# Changing a minibinder against a bacterial carboxypeptidase regulatory-like domain-containing protein

Target sequence: MVAIENEPLPKLIVDPPLPEPLAQGRIFIQYRTENLRVVPVFGKGALDVSPRIGHIHITIDDAPWHFVDASGETIILVGLEPGPHKVLIELADPTHKVITSETVKFTVPDPKSLKSRH

Starting binder: GIEKLIKKAIKLKFLLEKLIKKRYGEDVDVDIDILIENDDDNYYIWLNIRFEYDGVIYRNEIEPEFDDDDDDEEDLEELAESIISFFRPQ

Folding the sequences together gives this model.
Amino acid sequence: MVAIENEPLPKLIVDPPLPEPLAQGRIFIQYRTENLRVVPVFGKGALDVSPRIGHIHITIDDAPWHFVDASGETIILVGLEPGPHKVLIELADPTHKVITSETVKFTVPDPKSLKSRH
Amino acid sequence: GIEKLIKKAIKLKFLLEKLIKKRYGEDVDVDIDILIENDDDNYYIWLNIRFEYDGVIYRNEIEPEFDDDDDDEEDLEELAESIISFFRPQ
Repeated sequence: MVAIENEPLPKLIVDPPLPEPLAQGRIFIQYRTENLRVVPVFGKGALDVSPRIGHIHITIDDAPWHFVDASGETIILVGLEPGPHKVLIELADPTHKVITSETVKFTVPDPKSLKSRH
Repeated sequence: GIEKLIKKAIKLKFLLEKLIKKRYGEDVDVDIDILIENDDDNYYIWLNIRFEYDGVIYRNEIEPEFDDDDDDEEDLEELAESIISFFRPQ
């Protein structure tokens, strides 16, 4: 076991939305973390857990609120209008302090341009 | 202070309950918890919002960004409308 202060810094890797679903108007964003496990445990006492644990925050288009998501599952977004969007994904420790972040930009297609799968 | 943030969170909870029932039906049983975490004089407040509609379970956790200005009901209504527009089933 490595002491927690000597553990490598947490990393957040976010992929662009899956292109085939996006062309169909469906938004699936895969992500992964390194040196931090995504689990639904909060509070100062959880800061001592090794390897590190935390969760993500998801902000759509600079909205004045964000999702708190500790599921570790693919991000599925609904309710986005056609046009350009940005999504801020933040990696947070159990006290909700932001460690690092990534921004994903994409365009939701106009319904007239949606393609059939077959 | 924290008292004002809690008051805003309670107002937002009631607005969300009202809007969920308006959108999904007055007989929908909405369960919203206000969660608070304290970290050295910093407070983190977020809401866990749960209801079931047409056999689908909605469970969303969100943290609102409250304005420091006092008690603007219109801003809280706009905030609640925004949150509901993105509710994810699960």

All structures here are computed, as is every verdict on whether a change strengthens, weakens or maintains binding; nothing is measured.

## The second helix

With Leu79→Met/Phe86→His, the interaction with the target is predicted to benefit. Both positions sit in the binder's second helix. His86 keeps the phenylalanine's packing against target Ile60, Trp65, Gly79 and Leu80, reaches Phe67 too, and hydrogen-bonds to the Val78 backbone. Met79 stays on target Pro64 but leaves Trp65, which binder Glu65 now touches while also hydrogen-bonding to target His66. A ring that can both pack and hydrogen-bond plausibly suits this patch, though neither change is isolated. Both carry forward as the best design so far.

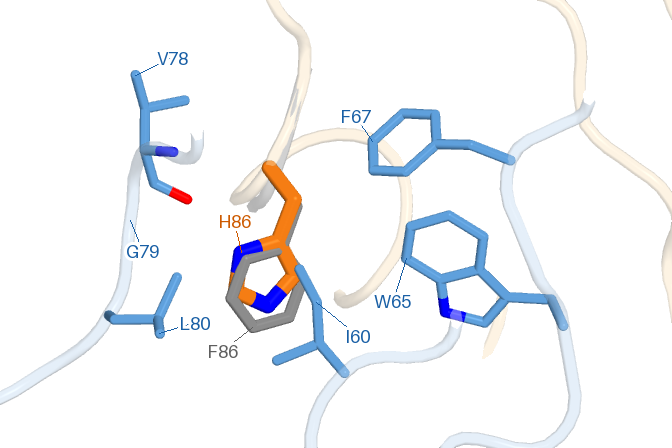
Phe86→His beside target Ile60, Trp65, Phe67 and Val78, with the old side chain gray, the new one orange and target residues blue. These views use one predicted model apiece and draw its polar contacts as dashes; the text counts only contacts that most of the models share.

## The strand facing target His66

Should Trp46→Arg/Glu63→Lys be adopted, the target is expected to be held about equally tightly. On the binder's second strand, Arg46 trades target His96 for Phe42 and Val68. On the third, Lys63 loses the side-chain hydrogen bond to target His66 but keeps the backbone one, which may matter more. The best design so far stays unchanged, as it does after any tie or loss.

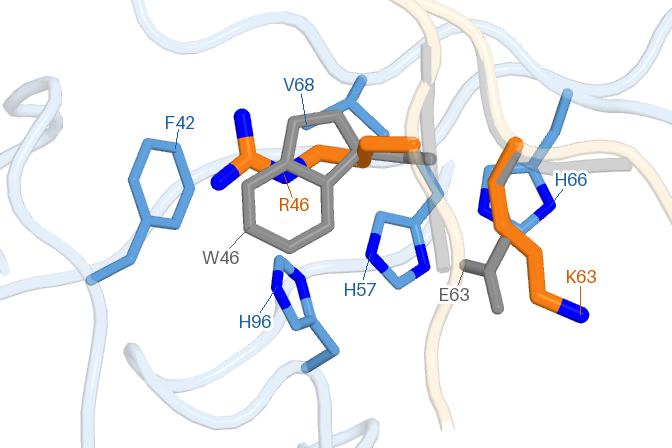
Glu63→Lys and Trp46→Arg near target Phe42, His66, Val68 and His96.

In terms of predicted binding, Glu37→Ser/Glu63→Arg is neither a gain nor a loss. Ser37, on the binder's first strand, gives up target Gly43 and only grazes His96. Arg63 behaves like the lysine, keeping its packing and backbone bond with target His66, so an acid seems optional here.

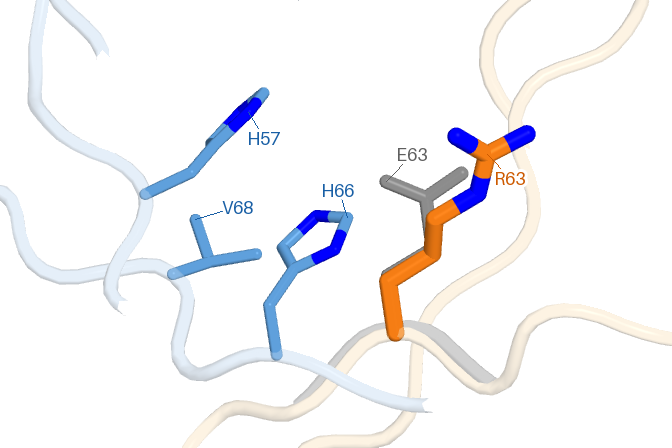
Glu63→Arg beside target His57, His66 and Val68.

Following Glu65→Lys/Met79→Gln, the target is predicted to be bound about as well as by the best design so far. Lys65, in the loop after the binder's third strand, still rests on target Pro64 but loses the backbone bond to it and the contacts with Trp65 and His66. Gln79 touches target Pro64 as methionine does. This edge of the interface appears to accept long polar side chains.

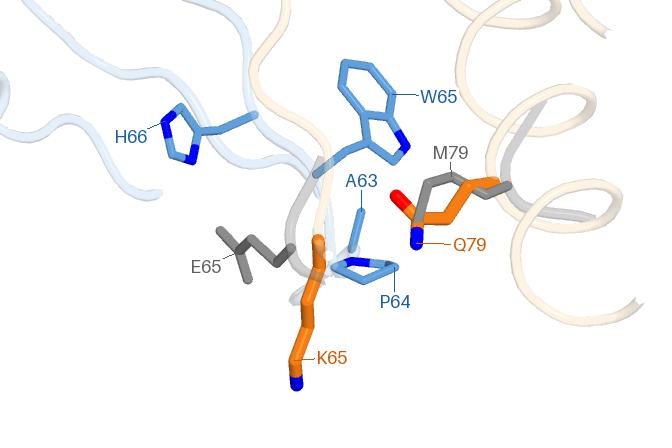
Glu65→Lys and Met79→Gln around target Pro64, Trp65 and His66.

For Glu63→Leu/Glu65→Tyr, the modelled interaction suffers. Leu63 keeps the backbone bond to target His66 but cannot make the side-chain one. Tyr65 retains the glutamate's contacts except with target Trp65. Earlier variants tolerate these same losses, so the contacts do not explain the drop.

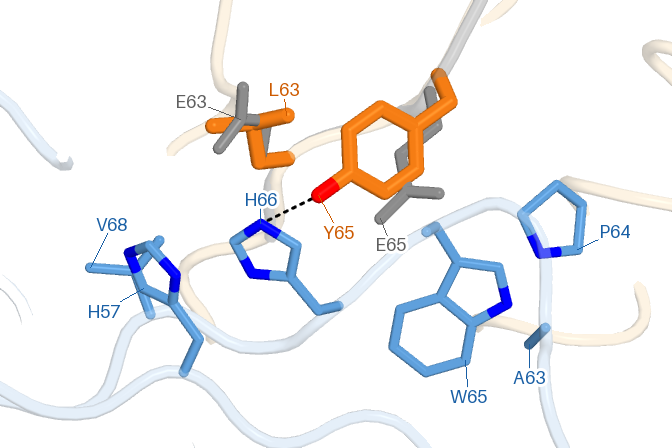
Glu65→Tyr and Glu63→Leu near target Pro64, Trp65 and His66.

## Around target Phe67, Val68 and Asp69

If Glu61→Phe/Arg88→Tyr is adopted, the predicted hold on the target is much weaker. Phe61, on the binder's third strand, keeps its packing and backbone bond with target Val68 and adds Phe42. Near the binder's C-terminus, Tyr88 moves onto target Val78, giving up the arginine's packing on Phe67 and salt bridge with Asp69. Either bulky ring could be a poor fit; the pair cannot tell us which.

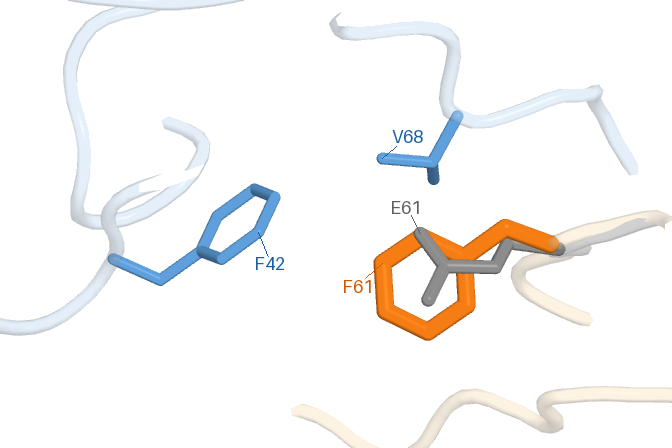
Glu61→Phe beside target Phe42 and Val68.

Asn60→Gly/Glu65→Arg comes out level with the best design so far in computed binding. Gly60 has no side chain to rest on target Phe67, and Arg65 keeps only the packing and backbone bond with target Pro64. Meanwhile, binder Arg88 leaves target Phe67 and Asp69 for Val78 and the Ile76 backbone. Its salt bridge therefore looks replaceable.

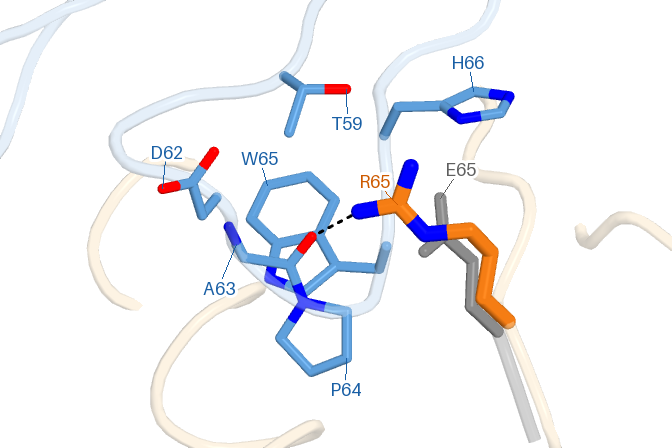
Glu65→Arg near target Ala63, Pro64, Trp65 and His66.

After Glu37→Asp/Ile62→Leu, the target should be bound just as well, according to the prediction. The shorter Asp37 merely brushes target Phe42, Gly43 and His96. Leu62, in the binder's third strand, loses target Phe67 but stays on Trp65, which binder Met79 now reaches too. A similarly sized hydrophobic residue seems sufficient at 62.

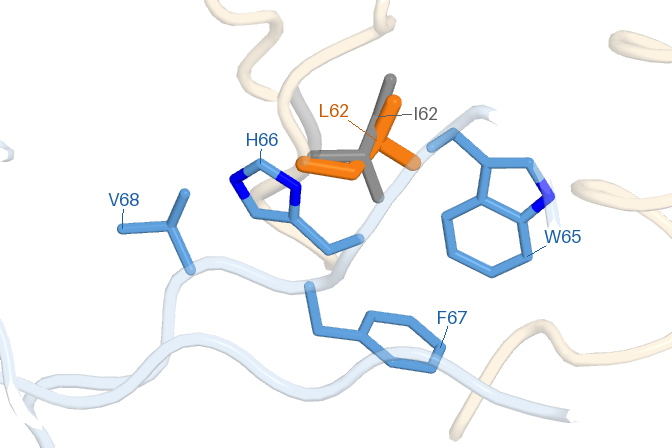
Ile62→Leu beside target Trp65 and Phe67.

## The patch around target Trp65 and its margins

With Glu37→Ile/His86→Lys, the predicted interaction suffers badly. Ile37 hardly reaches the target, much like the tolerated serine and aspartate. Lys86 keeps target Ile60 and Trp65 but loses Phe67, Gly79, Leu80 and the bond to the Val78 backbone. That makes lysine the likelier cause: a flexible, charged chain is a poor substitute for a ring on a largely nonpolar surface.

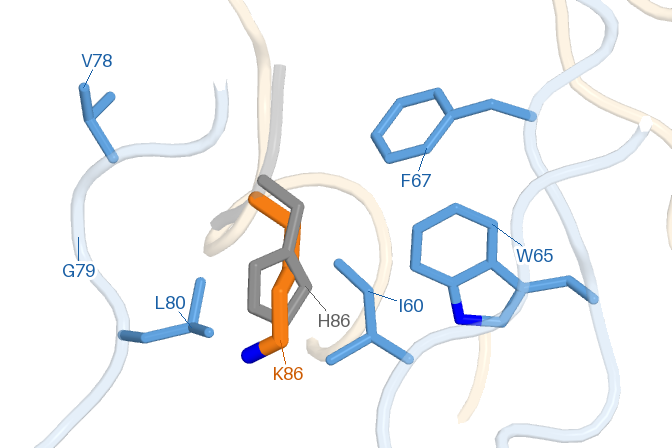
His86→Lys among target Ile60, Trp65, Phe67, Val78, Gly79 and Leu80.

Should Pro64→Glu/Glu65→Asp be adopted, the target is expected to be held far more weakly. The complex cannot be modelled reliably, so there are no new contacts to compare. Binder Pro64 only skims target Pro64 and Trp65, but its rigid ring may shape the end of the third strand. The shorter Asp65 could also contribute.

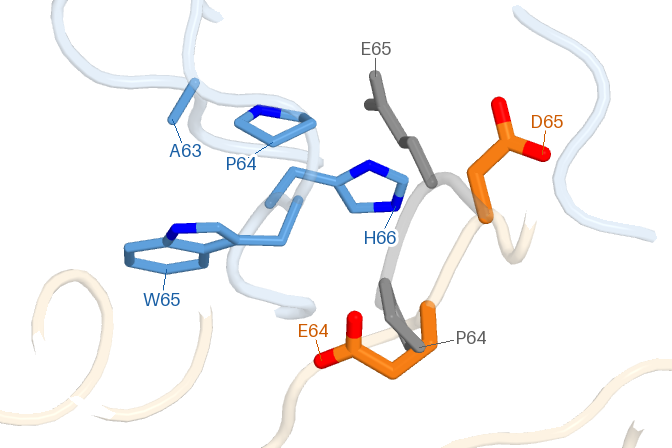
Glu65→Asp and Pro64→Glu near target Pro64, Trp65 and His66.

For predicted binding, Ile83→Gln/Arg88→Ile is a large step backward. Gln83, in the binder's second helix, still touches target Trp65, but puts a polar amide where a hydrocarbon meets the indole ring. Ile88 loses target Phe67 and Asp69 and makes only faint contact with Ile76, Leu77 and Val78. Poorer hydrophobic packing at either position could be responsible.

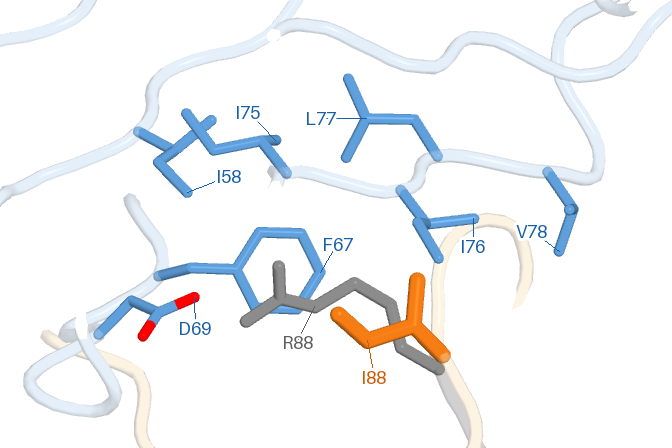
Arg88→Ile near target Phe67, Asp69, Ile76, Leu77 and Val78.

Following Glu37→Tyr/Ile83→Lys, the target is predicted to be bound far worse, and the binder docks differently. Tyr37 lands on target Ser71 instead of Gly43, while Lys83 leaves Trp65 and finds no stable partner. Both polar replacements of Ile83 accompany large losses, which suggests it needs to stay hydrophobic, although neither is tested alone.

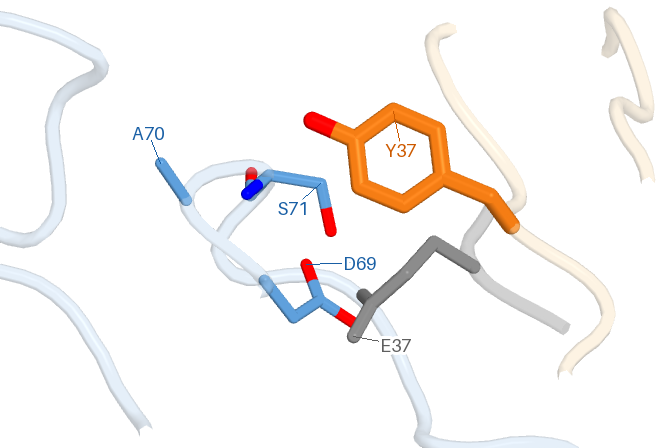
Glu37→Tyr near target Asp69, Ala70 and Ser71, with the earlier binder overlaid on this variant's pose.

## The C-terminal loop

With Phe87→Ile/Arg88→Met, the modelled interaction is essentially unaffected. Ile87, like the phenylalanine, just grazes target Val78. Met88 exchanges target Phe67 and the Asp69 salt bridge for packing on Ile76 and Val78. Losing the charge is thus unlikely by itself to explain the Tyr88 and Ile88 variants. A long, flexible chain may fit better here, or their partner changes may be responsible.

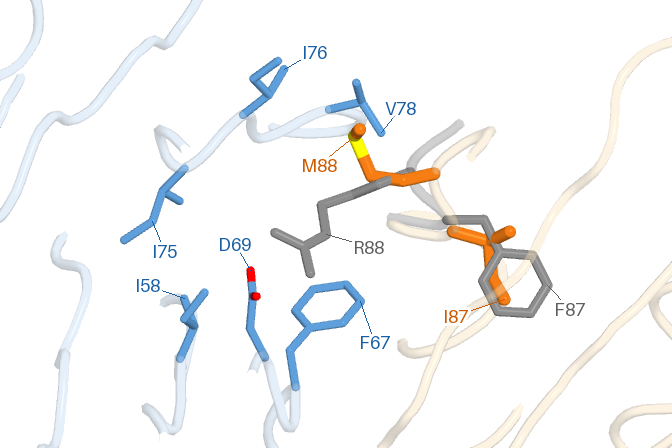
Arg88→Met and Phe87→Ile near target Phe67, Asp69, Ile76 and Val78.

## Where helix and sheet meet the target

If Ser82→Ile/His86→Leu is adopted, the computed grip on the target is much weaker. In the binder's helix, Ile82 replaces a hydrogen bond to target Trp65 with plain packing. Leu86 keeps target Trp65 and Leu80 but loses Ile60, Phe67, Gly79 and the Val78 backbone bond. Hydrophobicity alone may not replace a flat ring, though the lost serine could matter as well.

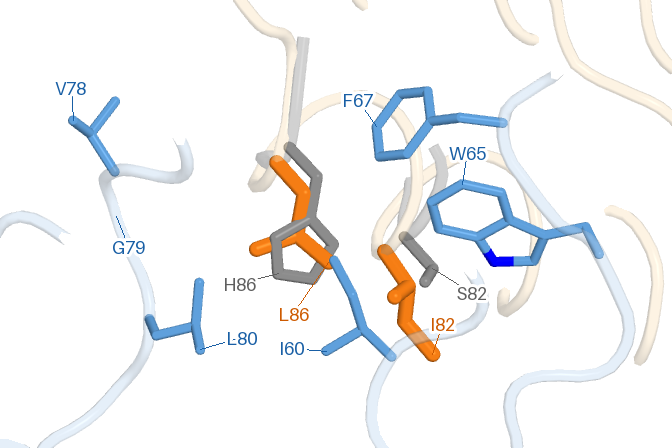
His86→Leu and Ser82→Ile around target Ile60, Trp65, Phe67 and Leu80.

In terms of predicted binding, Ile62→Ala/Glu63→Arg is a major setback, and no dependable docking emerges. Because Arg63 is tolerated in an earlier variant, suspicion falls on Ala62. A methyl group is probably too small to fill the space isoleucine occupies against target Trp65 and Phe67.

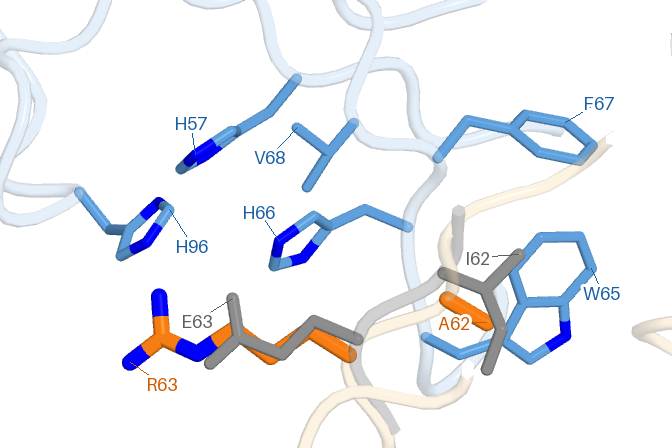
Glu63→Arg and Ile62→Ala beside target Trp65, His66 and Phe67.

Following Tyr44→His/His86→Phe, the target is expected to be bound about as well as by the best design so far. His44, on the binder's second strand, rests on target His96 as tyrosine does. Phe86 keeps all the histidine's packing without the bond to the target's Val78 backbone. The ring therefore seems more important than that bond, and His86 cannot simply be credited with the first variant's gain.

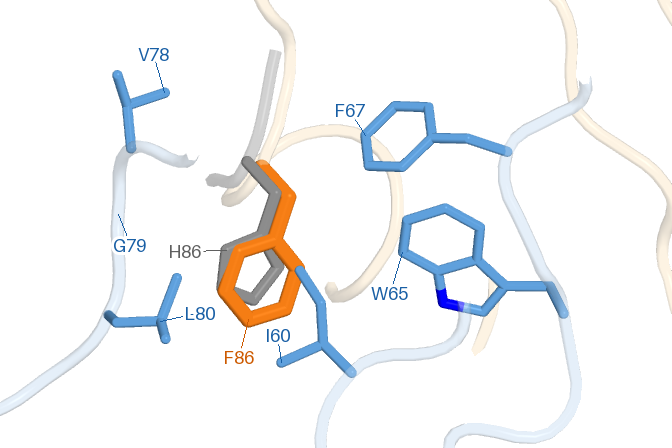
His86→Phe among target Ile60, Trp65, Phe67, Val78, Gly79 and Leu80.

With Ile84→Val/Phe87→Met, the predicted interaction benefits. Binder position 84, in the second helix, has no lasting target contact either way, and Met87 lightly touches target Phe67 as well as Val78. Elsewhere, binder Glu37 gains a hydrogen bond to target His96, while binder His86 loses target Phe67. These small shifts do not clearly explain the gain. Both changes carry forward into the new best design so far.

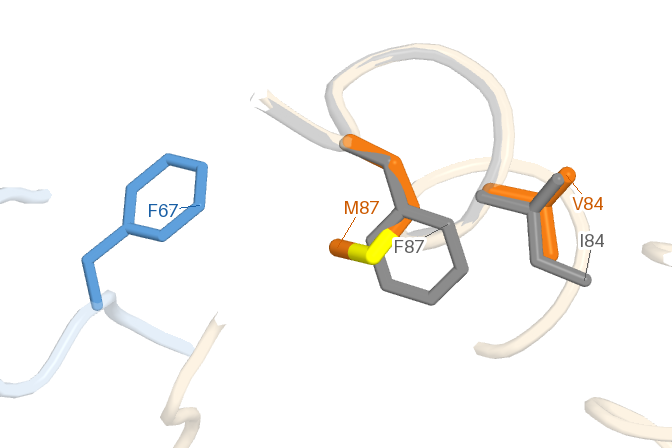
Phe87→Met and Ile84→Val, shown with target Phe67.

Should Trp46→Phe/Glu61→Leu be adopted, the modelled hold on the target stays about the same. Phe46 keeps target His96 and adds Val68. Leu61 preserves the glutamate's packing and backbone bond with target Val68, so this strand position does not appear to need a charge. Neither change is kept.

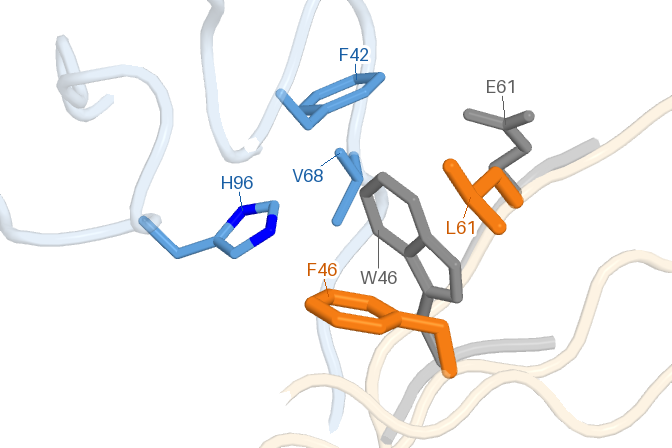
Glu61→Leu and Trp46→Phe near target Phe42, Val68 and His96.

## What this target wants from a binder

The best design overall carries Leu79→Met/Ile84→Val/Phe86→His/Phe87→Met. It is predicted to bind better than the starting design, with a confidently modelled interface.

Final binder: GIEKLIKKAIKLKFLLEKLIKKRYGEDVDVDIDILIENDDDNYYIWLNIRFEYDGVIYRNEIEPEFDDDDDDEEDLEEMAESIVSHMRPQ

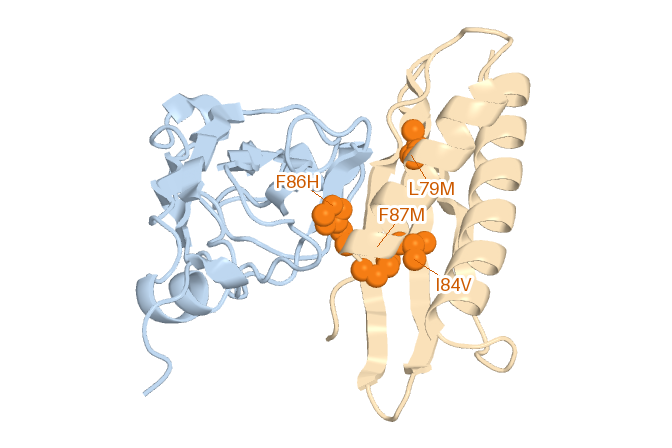
The final complex, with the target pale blue, the binder pale orange and side chains that differ from the start as orange spheres.

The predictions favor a binder that pairs a strand with the target's backbone and covers the nonpolar patch around target Trp65 and Phe67. Binder residues 61, 63 and 65 bond to the backbone of target Val68, His66 and Pro64. Their side chains have some freedom: Glu or Leu at 61, and long charged residues of either sign at 63 and 65.

The patch looks more demanding. The predictions favor Ile or Leu at binder position 62, Ile at 83 and a flat ring, His or Phe, at 86. They also support keeping binder Ser82, which hydrogen-bonds to target Trp65, and binder Pro64. At the margins, Arg or Met serves at 88, and Met87 with Val84 belongs to the best combination.

Avoid shrinking 62 to Ala, putting Gln or Lys at 83, or replacing the ring at 86 with Lys or Leu. The pairs Glu61→Phe/Arg88→Tyr, Pro64→Glu/Glu65→Asp and, less severely, Glu63→Leu/Glu65→Tyr are also disfavored. Since every variant makes two changes, these preferences for single positions remain inferences.